Student: The target is a thermonuclease family protein from Phenylobacterium sp., possibly one domain of it: MPSYLGKGKTFSGPVTYVGDADSLCVAVGGRAPENLVEVRVADFYGPEINAPGGRDGKATLERIVKDRHVVCTAGRRSYDRVVATCRLGGVTIGDLMRGAGVEEGGNGR

The starting binder is a nanobody: QVQLVESGGGLVQAGGSLRLSCAASGSTIRDEIVGWYRQAPGKQRELVAAIFSNGRTAYADSVKGRFTLSRDNAKNTVYLQMNSLKPEDTAVYYCNVISEVDYWGQGTQVTVSS

Predicted starting complex, target first:
């Protein structure tokens, strides 16, 4: 993961895999594997992969973004991930997932 | 293979309105996610609005509140109502099934004069 990805920095590239309904990996410029950014999507709180709706949420995010170019704005880091708002074109991933009908996590999130 | 044809573009004054149509043939789009994209000169094509099979919609921040998607399944057509148009909305507008990345129609030109 590039060390320059602090709050407010933008990064972009193809989505190489989707971990669950709010987790994905973006390949940015540079050398592998350091060019891989693990992202927690900032504007969507999806079900965990092993919870009810988790596999469907993962599959939905895959259908929308896998192998597509996204543009992300980094927020804080969370361990080895970047919390980021990512867009497919002009539309945020959170809005796309809500539009697709994927339920978000608990009410007190 | 579904074929999508865009229409309804034109020249309009800033503040005006246009309604774009995305007519499908070959197969139904009622169960598809349909996106409207635009490409201004020198820019990449960008998704600005999507309508889902459940009737929900998602919009880019730059068009929220001004653009409204709707679907008429009887006519196998998706509409983009564009209100309060601005010069920066000038672009060729395309519709496509969101999963399709290689095949694109001609698009329809929207030009907004200041």
């Amino acid at each position: 993961m590039p060390s320059y990805l602090g709050k407010g920095k933008t990064f972009s590239g193809p989505v190489t895999y989707v971990g669950d309904a709010d987790s994905l990996c973006v390949a940015v410029g540079g050398r592998a594997p350091e060019n891989l950014v693990e992202v927690r999507v900032a504007d969507f709180y999806g079900p965990e992969i092993n919870a009810p709706g988790g596999r469907d949420g993962k599959a939905t995010l895959e259908r929308i973004v896998k192998d597509r170019h996204v543009v992300c704005t980094a927020g804080r880091r969370s361990y080895d991930r970047v919390v980021a708002t990512c867009r497919l074109g002009g539309v945020t991933i959170g809005d796309l997932m809500r539009g697709a009908g994927v339920e978000e996590g608990g009410n007190g999130r | 293979q579904v074929q999508l044809v865009e229409s309804g573009g034109g020249l309009v004054q800033a503040g005006g309105s246009l309604r774009l149509s995305c007519a499908a043939s070959g197969s139904t789009i009622r169960d598809e996610i349909v996106g409207w994209y635009r490409q201004a000169p020198g820019k990449q094509r960008e998704l600005v609005a999507a309508i889902f099979s459940n009737g929900r919609t998602a919009y880019a921040d730059s068009v929220k509140g001004r653009f409204t998607l709707s679907r008429d399944n009887a006519k196998n057509t998706v509409y983009l109502q564009m209100n309060s148009l601005k010069p920066e909305d000038t672009a060729v507008y395309y519709c496509n099934v969101i999963s399709e990345v290689d095949y694109w129609g001609q698009g329809t030109q929207v030009t907004v004069s200041s």

Where do they meet?

Tutor: The target offers helical residues Arg63, Ile64, Asp95, Leu96 and Arg98 to Ala100, strand residues Arg68 and Arg87, and loop residues Leu88 to Val91 and Gly101. The nanobody, numbered sequentially along its chain, uses all three CDR loops and part of its framework. All structures and effects here come from prediction, and real binding may differ.

Student: What does R56E do in the binder's CDR2?

Tutor: Predicted binding is greatly reduced. Arg56 hydrogen-bonds to the backbone of target Arg98 and rests against Gly99, whereas the variant has no reliable placement. Glutamate cannot donate that bond, and its charge may clash with backbone oxygens.

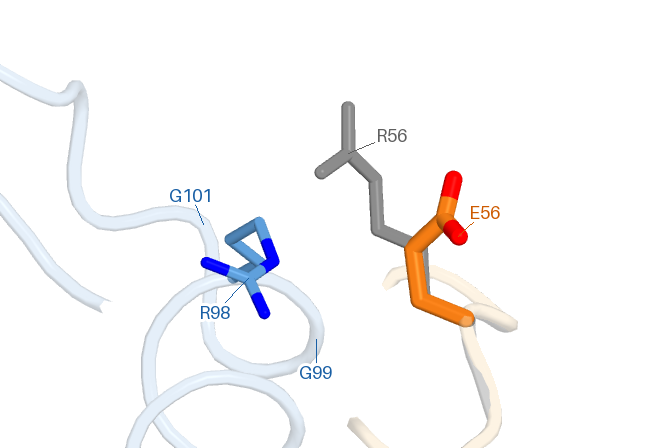
R56E near target Arg98 and Gly99, with the old side chain gray, the new one orange and target residues blue. Each close-up shows one of several predicted models, with close polar atoms joined by dashes; the text counts only contacts that most of the models share.

Student: And I98Y, in CDR3?

Tutor: This is a much poorer predicted binder. Ile98 hydrogen-bonds through its backbone to target Arg68. Tyrosine has the same backbone, yet no convincing complex emerges, so its bulk or its hydroxyl may be responsible.

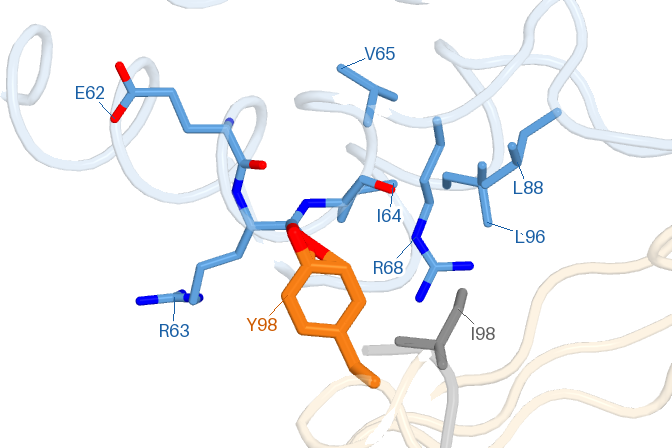
I98Y near target Ile64, Arg68 and Leu88.

Student: What about F52Y, in CDR2?

Tutor: The predicted effect is strongly negative. Phe52 lies against target Leu96, Gly99 and Ala100, and with tyrosine the pose becomes uncertain. That largely nonpolar patch may accommodate a hydroxyl poorly.

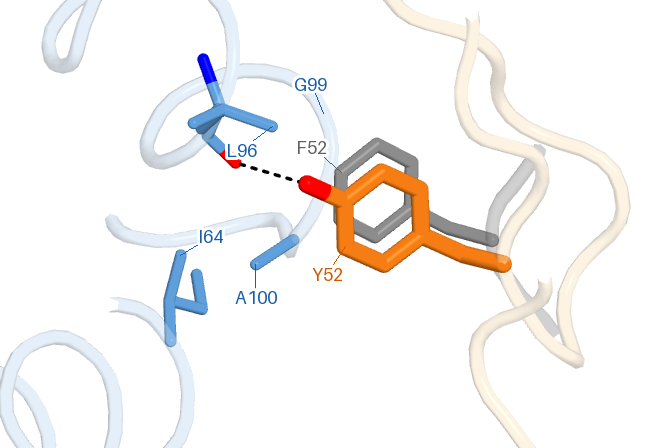
F52Y near target Leu96, Gly99 and Ala100.

Student: How does I98F fare?

Tutor: Predicted binding is improved, making this the best design so far. Phe98 keeps the backbone bond to target Arg68 and adds packing against Ile64, Arg68 and Leu88, although binder Val101 loosens its contact with Arg68. The ring seems to suit this hydrophobic surface, which points to the hydroxyl as tyrosine's problem.

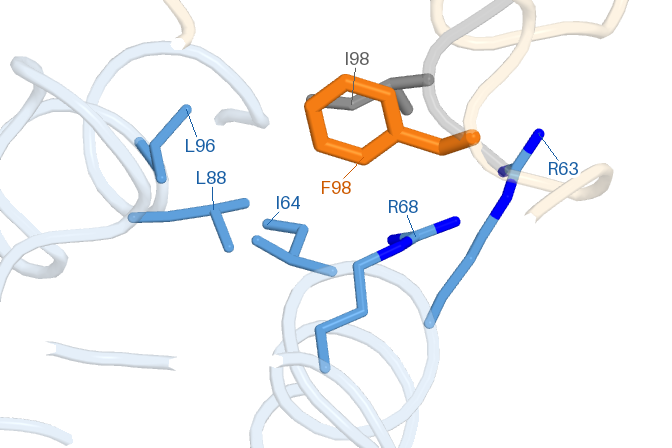
I98F near target Ile64, Arg68 and Leu88.

Student: With Phe98 carried forward, what does V101L do?

Tutor: Predicted binding is essentially unchanged, so valine stays. In CDR3, Val101 only grazes target Arg68. The longer leucine packs against it, but binder Phe98 stops doing so, perhaps an even trade.

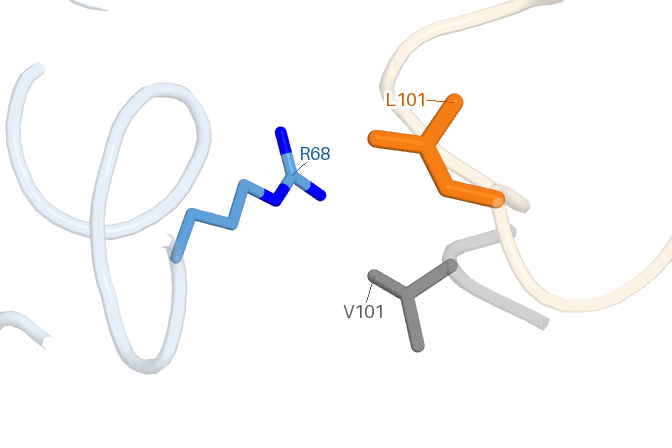
V101L beside target Arg68.

Student: And A58D, in CDR2?

Tutor: The variant is expected to be a far weaker binder. Ala58 nestles against target Asp95 and Leu96, while aspartate yields no dependable pose. It would plausibly crowd the spot and put like charges together.

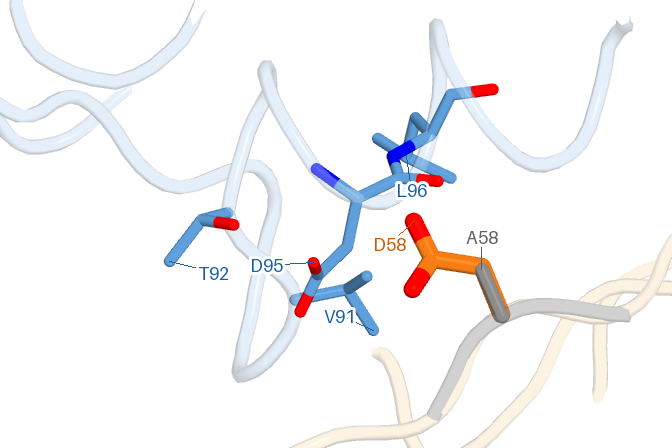
A58D, laid onto the earlier design's pose, near target Asp95 and Leu96.

Student: What happens with R56N?

Tutor: This is a better predicted binder and becomes the best design so far. In the Phe98 design, Arg56 merely rests on target Gly99. Asn56 keeps that contact and hydrogen-bonds to the glycine's backbone. A short, neutral amide apparently suits this helix end, and it can donate a bond where glutamate cannot.

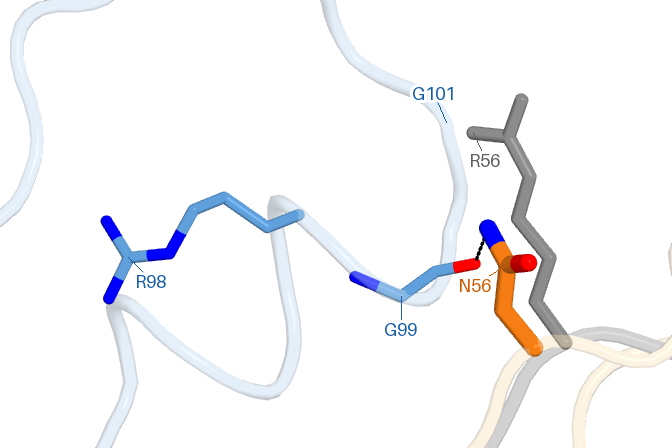
R56N near target Arg98, Gly99 and Gly101.

Student: Keeping Asn56 and Phe98, what about S53A?

Tutor: The predicted effect is neutral, and serine stays. Neither residue at this CDR2 position makes lasting contact with the target, so the hydroxyl probably matters little.

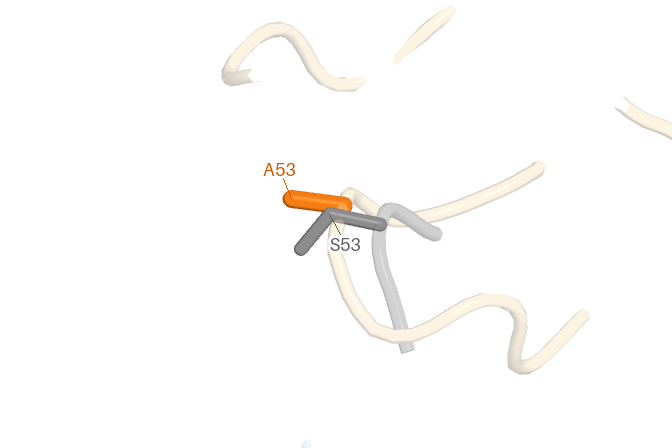
S53A, with no target residue close enough to be drawn.

Student: And N54D next door?

Tutor: Predicted binding is reduced. Asn54 hydrogen-bonds to the backbone of target Gly99, but Asp54 makes no persistent contact. The shapes are similar, so losing the amide's donor group is the likely cause.

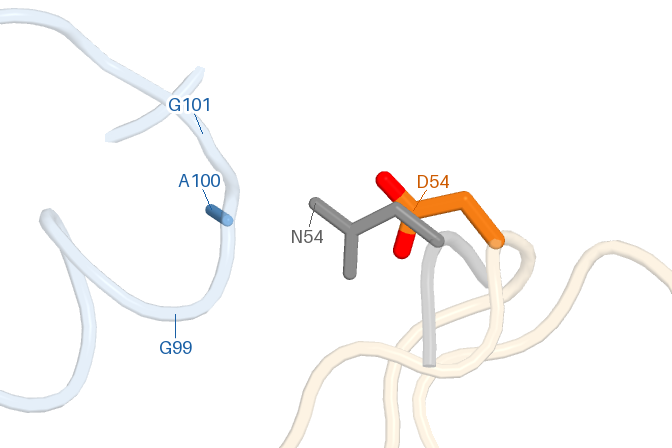
N54D near target Gly99, Ala100 and Gly101.

Student: What does F98M do?

Tutor: It gives a poorer predicted binder. Met98 still packs on target Arg68, but loses the backbone bond and the contacts with Ile64 and Leu88. Binder Ala58 also leaves target Leu96. New salt bridges, from binder Glu32 and Asp102 to target Arg63 and Arg68 respectively, apparently cannot make up for the ring.

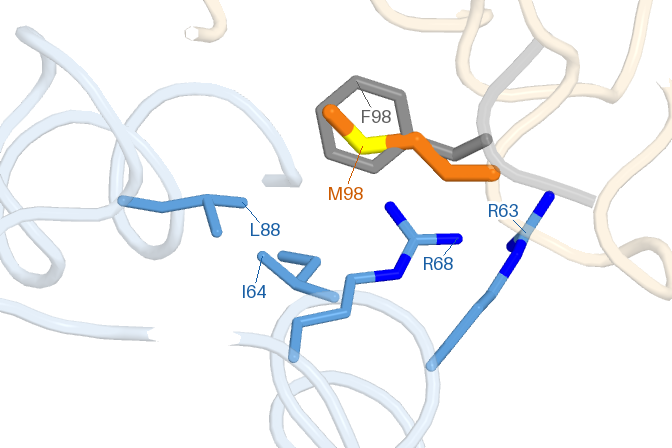
F98M near target Ile64, Arg68 and Leu88.

Student: How about F52L?

Tutor: Predicted binding is sharply reduced. Leu52 retains target Gly99 and Ala100 but misses Leu96, and binder Phe98 loses target Leu88. Leucine is hydrophobic too, but seems too short to span the patch.

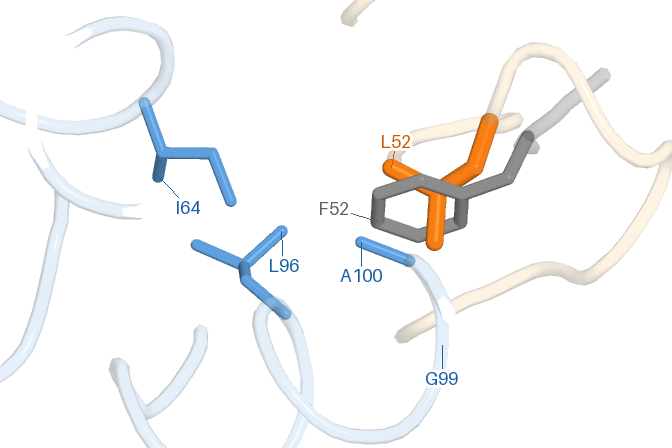
F52L near target Leu96, Gly99 and Ala100.

Student: And E32D, in CDR1?

Tutor: Predicted binding is about the same, so glutamate stays. Glu32 has no stable contact and Asp32 only brushes target Arg63, suggesting a peripheral position.

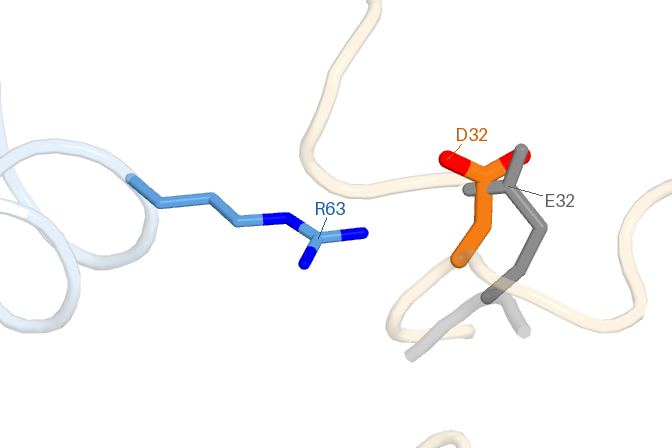
E32D beside target Arg63.

Student: What comes of A58K?

Tutor: The predicted effect is strongly negative. Alanine's fit against target Asp95 and Leu96 gives way to an unsettled pose, even though lysine could in principle pair with Asp95. Since both charges fare badly, limited room or the cost of burying a charge is a likelier explanation than repulsion alone.

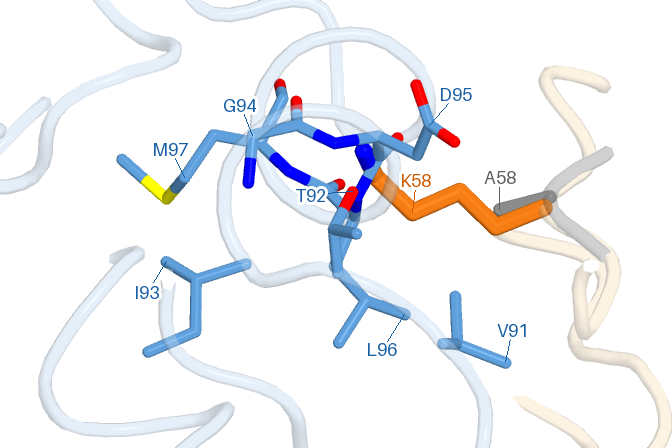
A58K, laid onto the earlier design's pose, near target Asp95 and Leu96.

Student: What does F52Y do now that Asn56 and Phe98 are present?

Tutor: It is again expected to be a weaker binder, though the drop is smaller. Tyr52 keeps target Gly99 and Ala100, but swaps packing on Leu96 for a hydrogen bond to its backbone. Meanwhile, binder Asn54 loses its bond to target Gly99, so satisfying the hydroxyl seems to disturb the loop.

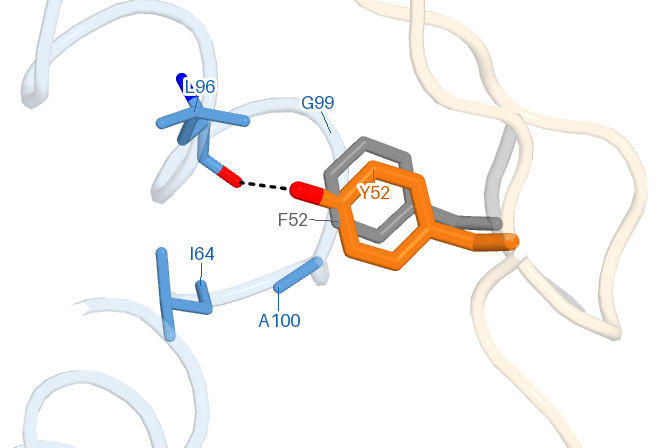
F52Y near target Leu96, Gly99 and Ala100.

Student: And F98D?

Tutor: Predicted binding is greatly reduced. Asp98 forms a salt bridge with target Lys66, giving up the ring's packing and the backbone bond to Arg68. The interface rearranges: binder Tyr37 bonds to target Arg68, binder Ser99 bonds to target Lys66, and binder Leu47 replaces Ala58 against target Leu96. These gains seem a poor substitute for hydrophobic coverage.

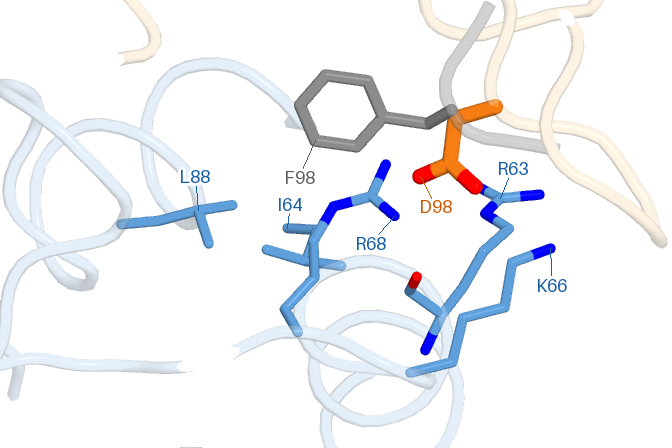
F98D near target Ile64, Lys66, Arg68 and Leu88.

Student: What about F52Q?

Tutor: This is a much poorer predicted binder, with no trustworthy pose. A flexible, polar glutamine presumably cannot replace the ring against target Leu96, Gly99 and Ala100.

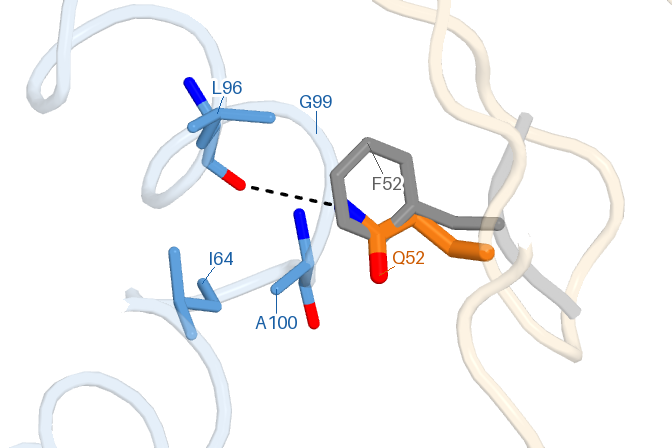
F52Q near target Leu96, Gly99 and Ala100.

Student: And F52G?

Tutor: The predicted effect is heavily negative. Without the ring, Gly52 scarcely reaches target Gly99, and binder Asn54 and Asn56 both lose their bonds to it. Binder Ile33 picks up target Ile64 and Ala100, and binder Leu47 picks up target Leu96, as though closing the gap. The ring may therefore also position the asparagines.

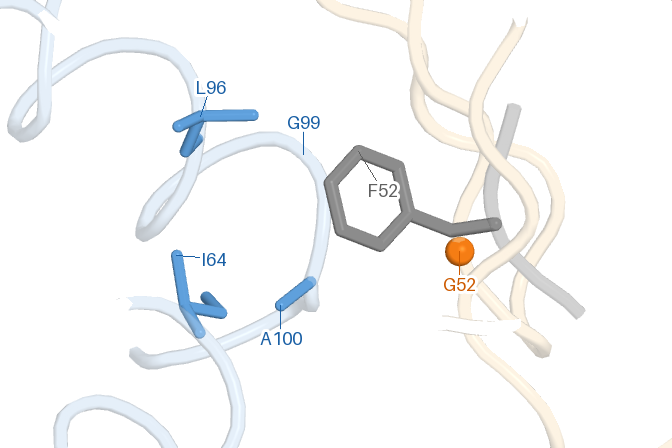
F52G near target Ile64, Leu96, Gly99 and Ala100.

Student: How does A50M fare, in CDR2?

Tutor: It is expected to be a far weaker binder. Ala50 just skims target Leu96, while Met50 packs against it. That gain doesn't explain the result, though crowding is possible.

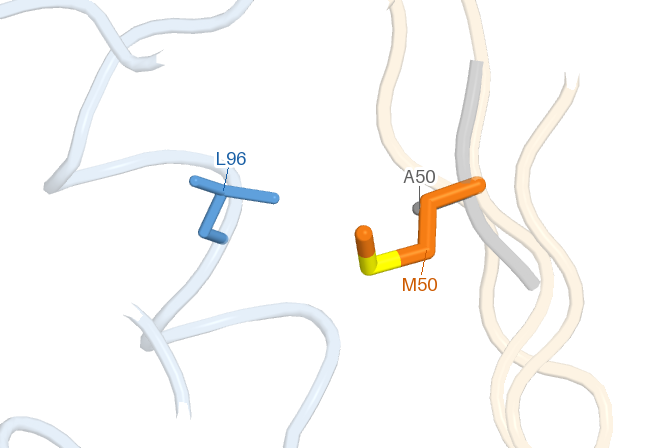
A50M beside target Leu96.

Student: And F52M?

Tutor: Predicted binding is much reduced. Met52 touches target Leu96, Gly99 and Ala100 just as phenylalanine does, so the contacts offer no explanation. The ring's flatness and rigidity may be what counts.

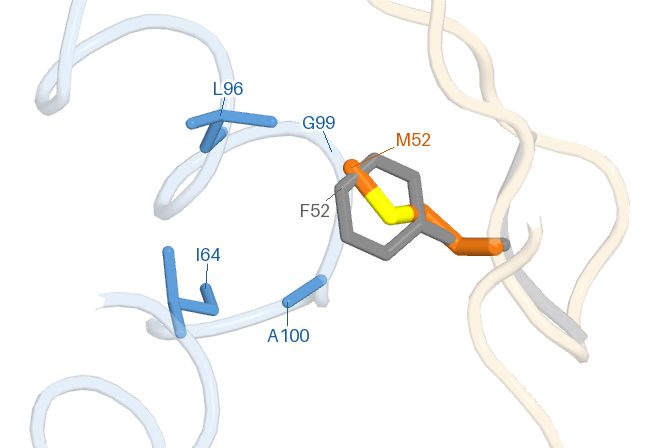
F52M near target Leu96, Gly99 and Ala100.

Student: Which design comes out best overall?

Tutor: The one with I98F and R56N. It is a much better predicted binder than the start, with moderate confidence in its interface: QVQLVESGGGLVQAGGSLRLSCAASGSTIRDEIVGWYRQAPGKQRELVAAIFSNGNTAYADSVKGRFTLSRDNAKNTVYLQMNSLKPEDTAVYYCNVFSEVDYWGQGTQVTVSS

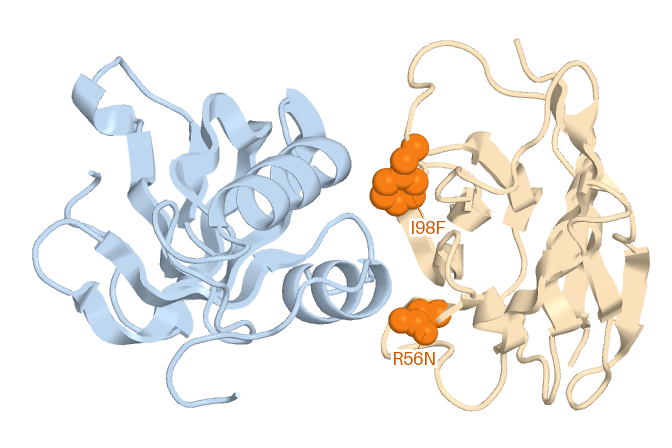
The final complex, with the target pale blue, the binder pale orange and the changed side chains as orange spheres.

Student: So what does this target want from a binder?

Tutor: The predictions favor phenylalanine at binder positions 52 and 98, the first covering target Leu96, Gly99 and Ala100, the second target Ile64, Arg68 and Leu88. They favor asparagine at binder positions 54 and 56, bonding to the backbone of target Gly99, and small alanines at binder positions 50 and 58, beside target Leu96.

Other contacts persist but are untested. Binder Ile33 meets target Arg63, framework Leu47 and Ala60 lie along the target's Leu88 to Val91 loop, and binder Asp61 and Lys64 form salt bridges with target Arg87 and Asp95 respectively. Binder positions 32, 53 and 101 tolerate the modest changes tried.

On these predictions, avoid adding a hydroxyl to either ring, replacing the rings with flexible, smaller or polar residues, putting acids at 54 or 56, and enlarging either alanine. A new salt bridge or hydrogen bond is not expected to help if it costs the packing around those rings.